Biochemist: The target is a DUF6924 domain-containing protein from Streptomyces, possibly just one domain of it, and the binder is a 76-residue minibinder.

Target: MDAALVVRTDYGHEPIWRAIVTELTQPWGEDDERAALVHIVDDPAWSDATVEEIRAAAQAGDRTVFLVDSTAIRHSHFAMLAVDLDTTEETIPGQGTFRLEPAAVQEVHMQRFIDNVSFTDYIDQAARDPDNIVWSPY

Starting binder: MRKRVIYRVRFGGEEIELTGSEFNRFVLELEDRGVAHVREELLNPSVADVELEVEGDALDEVRYIWDEIRRERRRR

Where is the site?

Structural biologist: It covers a target helix running through Pro15, Ala19 and Thr22, the neighboring stretch from Ile73 to Phe78, and outlying residues such as Glu101 and Tyr138. All structures and binding outcomes here are computed, and none has been measured.

Biochemist: What comes of changing the binder's asparagine 24 to histidine and serine 46 to glycine?

Structural biologist: Predicted affinity is higher, making this the best design so far. In the binder's first helix, Asn24 rests on the target's Phe78 and hydrogen-bonds to the Ile73 backbone. His24 keeps both, adds a bond to the Arg74 backbone, and nestles against Ile16 and Arg74 through Ser76, though binder Leu28 loses Arg74. In a loop, Gly46 makes a backbone hydrogen bond to the target's Gln26, which serine only grazes. Either replacement could account for the gain.

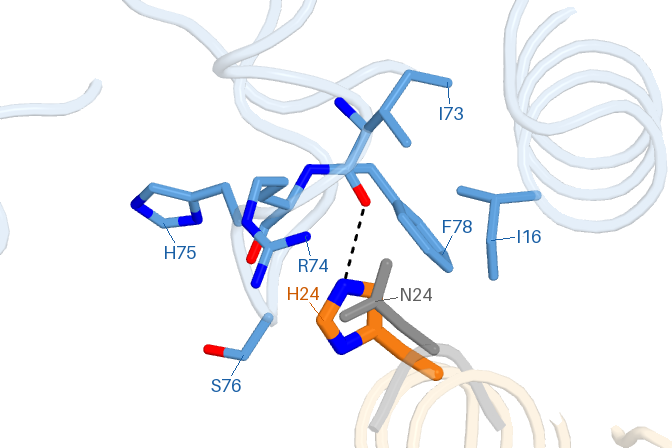
Asparagine 24 to histidine beside target Ile16, Ile73 to Ser76 and Phe78, with the old side chain gray, the new one orange and target residues blue. Only one of the repeated predictions is pictured each time, with dashes for its possible hydrogen bonds; the description keeps to bonds found in a majority of the models.

Biochemist: How about arginine 2 to leucine with leucine 43 to glutamine?

Structural biologist: That mutant is predicted to bind worse. Arg2, in the binder's opening loop, lies against the target's Tyr138, and Leu43, on the third strand, against Thr22. Either contact may suffer, but the mutant has no reliable placement on the target to show which.

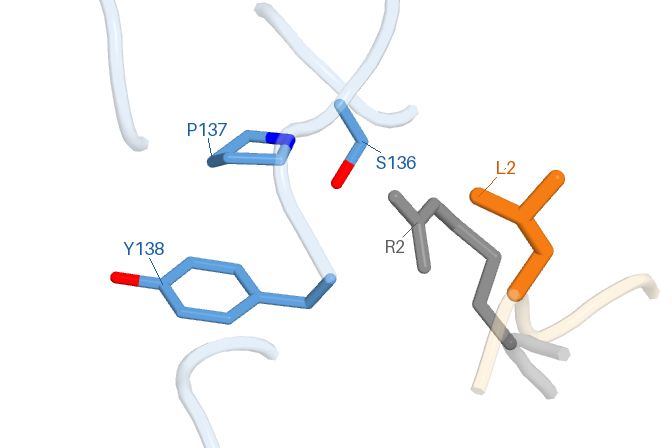
Arginine 2 to leucine, with target Ser136, Pro137 and Tyr138.

Biochemist: And arginine 4 to phenylalanine, plus glutamate 31 to aspartate?

Structural biologist: It ranks worse, and its docking is uncertain. Loop residue Arg4 pairs with the target's Glu101 in the starting design but has no consistent partner in the best design so far. Glu31, in the first helix, only brushes the target's His13 and Pro15. Such faint contacts don't explain the loss.

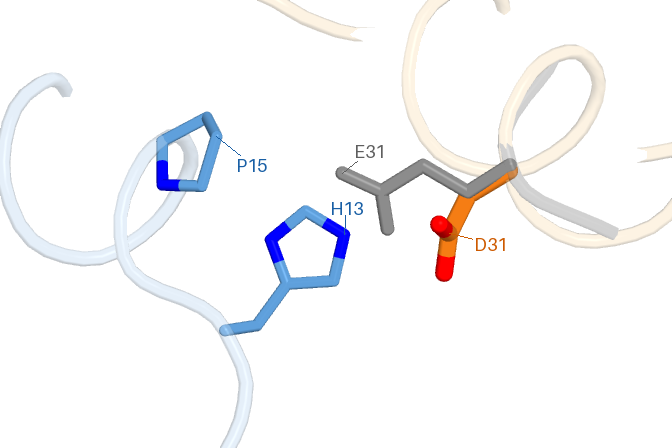
Glutamate 31 to aspartate, with target His13 and Pro15.

Biochemist: What if arginine 2 goes to histidine and histidine 24 to phenylalanine?

Structural biologist: Predicted affinity is far lower, with no dependable bound structure. Phenylalanine offers a ring but cannot make His24's hydrogen bonds to the target's Ile73 and Arg74 backbone. That is a plausible cause, though Arg2's contact with Tyr138 is also at stake.

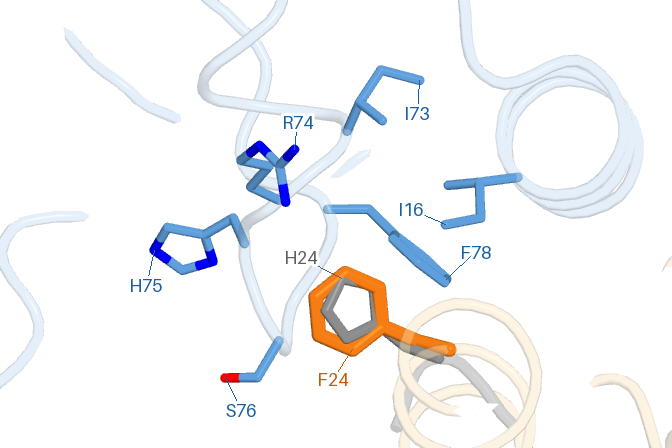
Histidine 24 to phenylalanine, with target Ile16, Ile73 to Ser76 and Phe78.

Biochemist: How does leucine 28 to tyrosine fare alongside leucine 43 to valine?

Structural biologist: The pair is computed to be unfavorable. Leu28, in the first helix, skims the target's His13 and Ile16, while Leu43 leans on Thr22. Tyrosine may be too bulky or valine too short, but the mutant's position is too uncertain to tell.

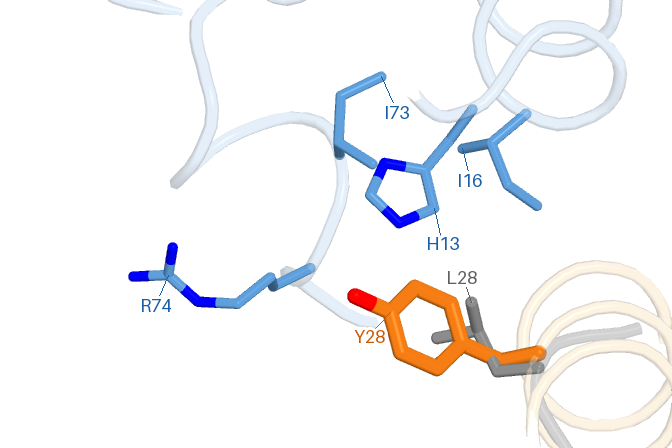
Leucine 28 to tyrosine, with target His13, Ile16, Ile73 and Arg74.

Biochemist: What about phenylalanine 23 to histidine by itself?

Structural biologist: It is expected to hurt badly. From the first helix, Phe23 covers the target's Ala19, and the mutant finds no convincing fit. Alanine's methyl group offers no hydrogen bond to a smaller, more polar ring, so I infer that this spot needs a hydrophobic partner.

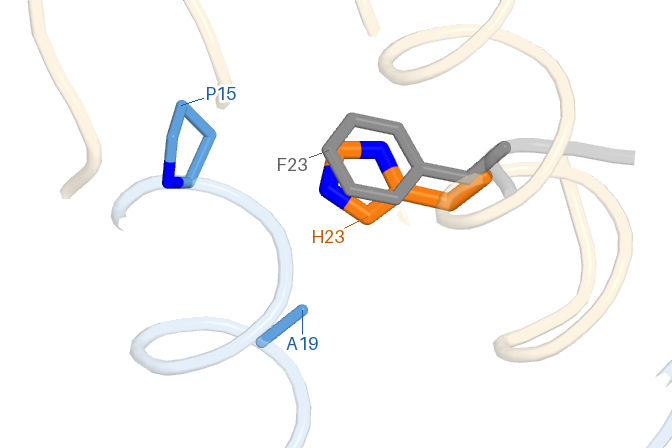
Phenylalanine 23 to histidine, with target Pro15 and Ala19.

Biochemist: Suppose we take tyrosine 7 to serine and glutamate 31 to lysine.

Structural biologist: That ranks far worse and leaves the binding mode unresolved. Tyr7, on the first strand, sits against the target's Ala19 and hydrogen-bonds to its backbone and to Glu23. Serine has a hydroxyl but probably lacks the reach. The charge reversal at binder position 31, near the target's His13, could contribute too.

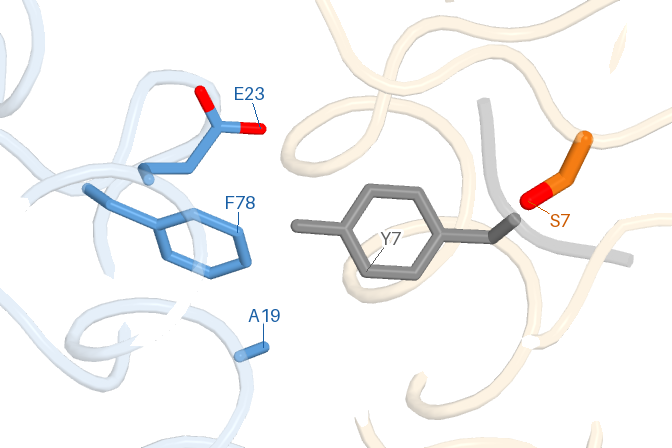
Tyrosine 7 to serine, with target Ala19, Glu23 and Phe78.

Biochemist: What does valine 5 to alanine do?

Structural biologist: It lowers predicted affinity. Val5, in the opening loop, fits against the target's Thr22, Glu23 and Gln26. No trustworthy complex emerges for alanine, but losing two methyl groups probably leaves that surface less well filled. Even polar residues have carbon atoms for a hydrophobic side chain to rest on.

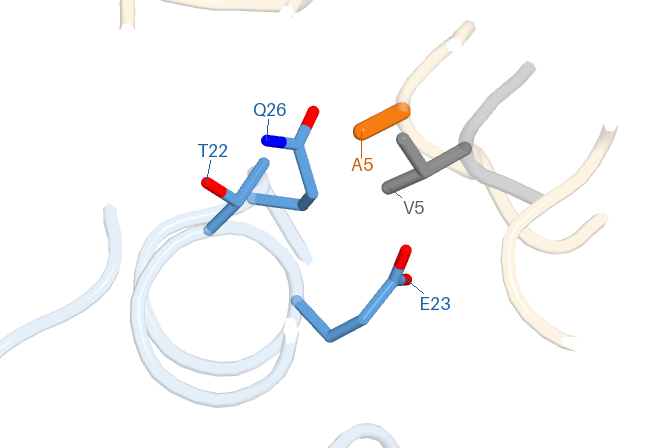
Valine 5 to alanine, with target Thr22, Glu23 and Gln26.

Biochemist: And lysine 3 to glutamine together with tyrosine 7 to aspartate?

Structural biologist: The mutant is predicted to bind far worse, and its orientation is unclear. Loop residue Lys3 hardly reaches the target's Asp32, so I suspect position 7 more, without being able to separate them. Aspartate removes the ring lying on the target's Ala19 and could put a negative charge near Glu23.

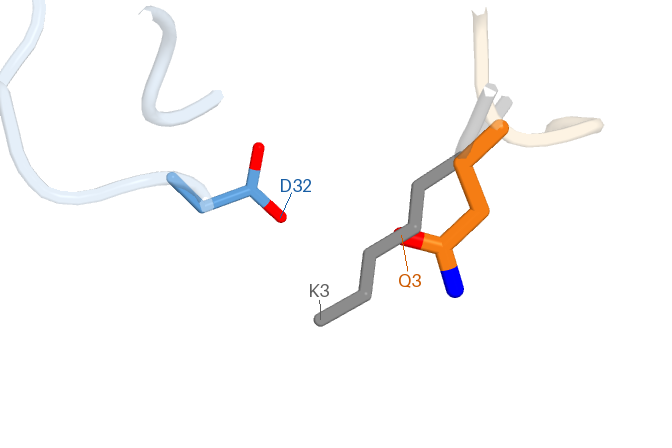
Lysine 3 to glutamine near target Asp32, with the mutant laid onto the earlier design's pose.

Biochemist: What happens with glutamate 41 to glutamine?

Structural biologist: This replacement is computed to be favorable, and it carries forward. On the third strand, Glu41 lies along the target's Arg18. Gln41 keeps that contact and adds a hydrogen bond to the Pro15 backbone. An amide can donate to a carbonyl where a carboxylate cannot, which may outweigh giving up a charge beside arginine.

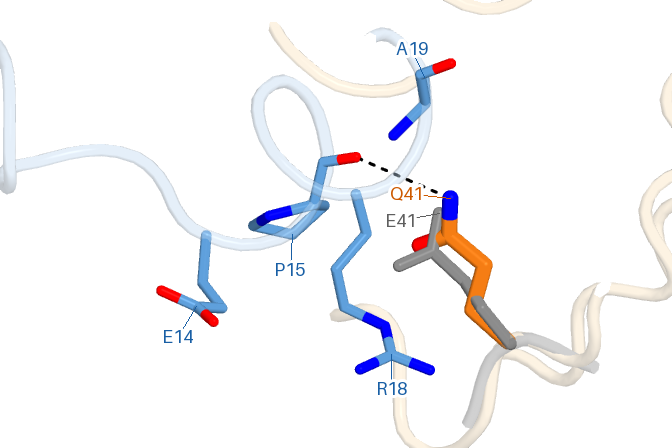
Glutamate 41 to glutamine, with target Glu14, Pro15, Arg18 and Ala19.

Biochemist: How about valine 5 to leucine with histidine 24 to glutamate?

Structural biologist: Predicted affinity falls a long way, and no placement is reliable. Glutamate lacks His24's ring and would be a poor partner for the backbone carbonyls of the target's Ile73 and Arg74. Leucine might also crowd Val5's place beside Thr22, Glu23 and Gln26.

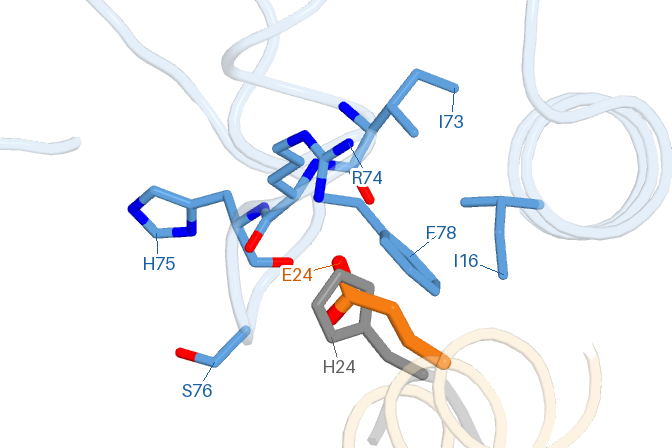
Histidine 24 to glutamate, with target Ile16, Ile73 to Ser76 and Phe78.

Biochemist: Does methionine 1 to serine change anything?

Structural biologist: It ranks better and joins the best design so far. Both residues, at the tip of the opening loop, make only glancing contact with the target's Tyr138. However, binder Arg2 gains a backbone-to-backbone hydrogen bond with Tyr138, so the smaller neighbor may help the loop settle.

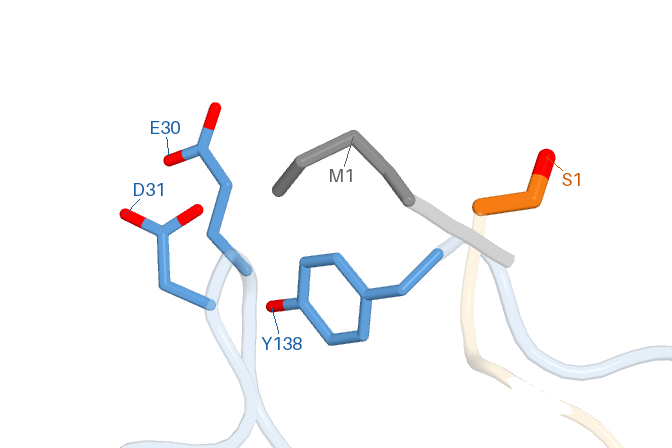
Methionine 1 to serine, with target Glu30, Asp31 and Tyr138.

Biochemist: What of tyrosine 7 to phenylalanine and proline 45 to serine?

Structural biologist: Together they are expected to hurt greatly. Phe7 still lies on the target's Ala19, but the hydrogen bonds to that backbone and to Glu23 disappear. Loop position 45 only grazes the target's Gln26 either way, and binder His24 gains a bond to the His75 backbone. The missing hydroxyl is the likeliest cause, although removing proline could also loosen the loop.

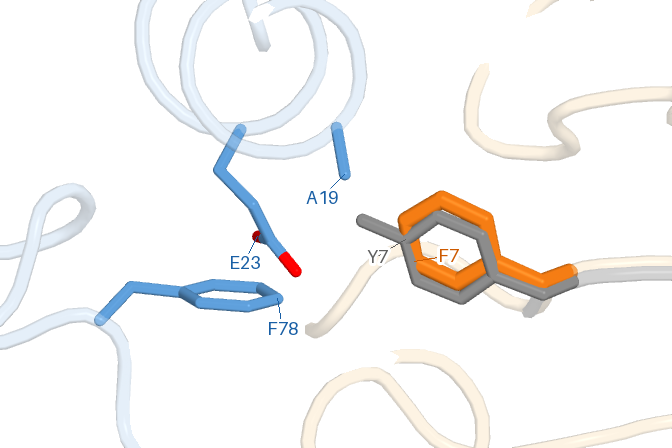
Tyrosine 7 to phenylalanine, with target Ala19, Glu23 and Phe78.

Biochemist: And leucine 28 to isoleucine with leucine 43 to arginine?

Structural biologist: This mutant is predicted to bind better, so both replacements stay. Arg43 retains leucine's contact with the target's Thr22 and adds a hydrogen bond to Thr25, as suits a long carbon chain with a polar tip. Ile28 touches the target's His13 more lightly than leucine does. The contacts point toward arginine, but its effect isn't isolated.

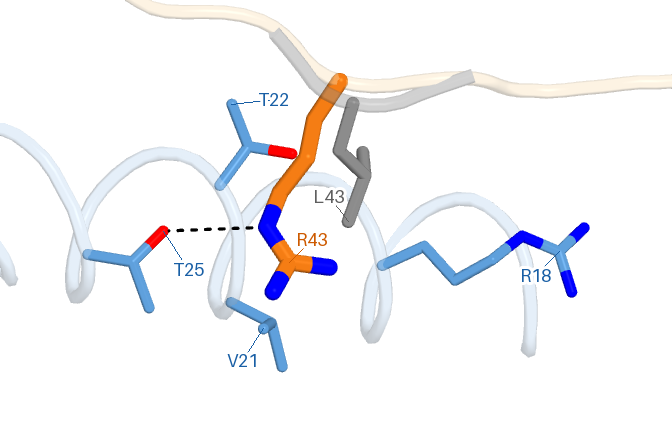
Leucine 43 to arginine, with target Arg18, Val21, Thr22 and Thr25.

Biochemist: What about arginine 2 to tyrosine and arginine 43 to tyrosine?

Structural biologist: It ranks much worse. Tyr2 leaves the target's Tyr138 and merely brushes Asp32. Tyr43 lies against the target's Arg18 and Thr22 but loses the bond to Thr25. Either loss may matter, and the mutant also sheds two positive charges against an acidic target.

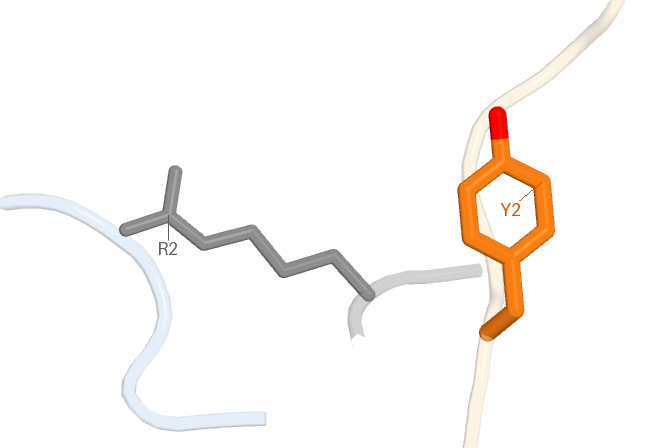
Arginine 2 to tyrosine, with the old binder laid onto the new pose and no target residue near enough to draw.

Biochemist: How does serine 21 to proline do with glutamine 41 to tyrosine?

Structural biologist: Predicted affinity rises, and both are kept. In the first helix, Pro21 meets the target's His77, whereas serine meets Ser76. Tyr41 gives up glutamine's contacts with the target's Pro15, but spreads over Arg18 and Ala19 and hydrogen-bonds to Thr22 and the Arg18 backbone. Binder Ile28 and Glu31 also settle against His13. A ring with a hydroxyl seems to suit the target helix, though proline may share the credit.

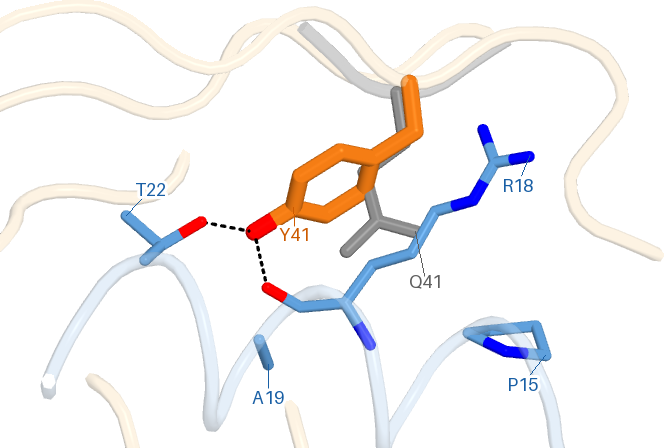
Glutamine 41 to tyrosine, with target Pro15, Arg18, Ala19 and Thr22.

Biochemist: Which design is best overall?

Structural biologist: That last one, carrying Ser1, Pro21, His24, Ile28, Tyr41, Arg43 and Gly46. It ranks far better than the start, and its interface is predicted with confidence.

Final binder: SRKRVIYRVRFGGEEIELTGPEFHRFVIELEDRGVAHVREYLRNPGVADVELEVEGDALDEVRYIWDEIRRERRRR

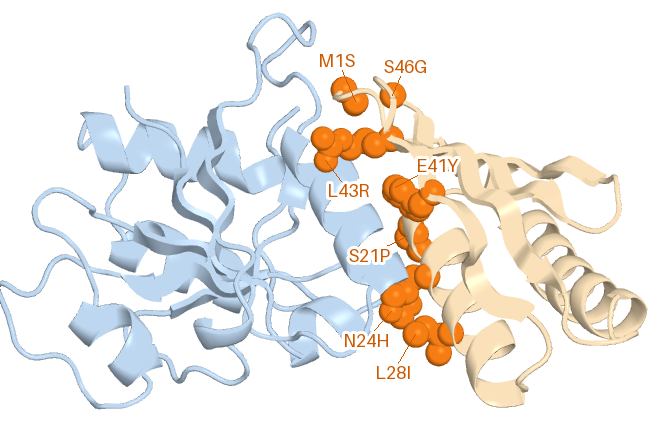
The final complex, with the target pale blue, the binder pale orange and side chains that differ from the start as orange spheres.

Biochemist: So what does this target want from a binder?

Structural biologist: The predictions favor hydrophobic cover for the target helix: binder Phe23 on Ala19, Val5 beside Thr22, Val27 on Ile16 and Val38 on Pro15, although the last two are never varied. They also favor rings that can hydrogen-bond, with Tyr7 reaching the target's Ala19 and Glu23, His24 the Ile73 and Arg74 backbone, and Tyr41 reaching Arg18 and Thr22.

Around the edge, the best design uses a small residue at position 1, Arg2 against the target's Tyr138, Arg4 paired with Glu101, and Gly46 beside Gln26. Its Arg43 lies along the target's Val21 and Thr22, with the Thr25 bond no longer evident.

The clearest things to avoid are shrinking Val5 and putting a polar ring in place of Phe23, each computed to be unfavorable alone. The predictions also argue against replacing Tyr7, His24 or Arg2, especially by removing a hydrogen-bond donor or adding a negative charge at 7 or 24, though that evidence comes from paired replacements.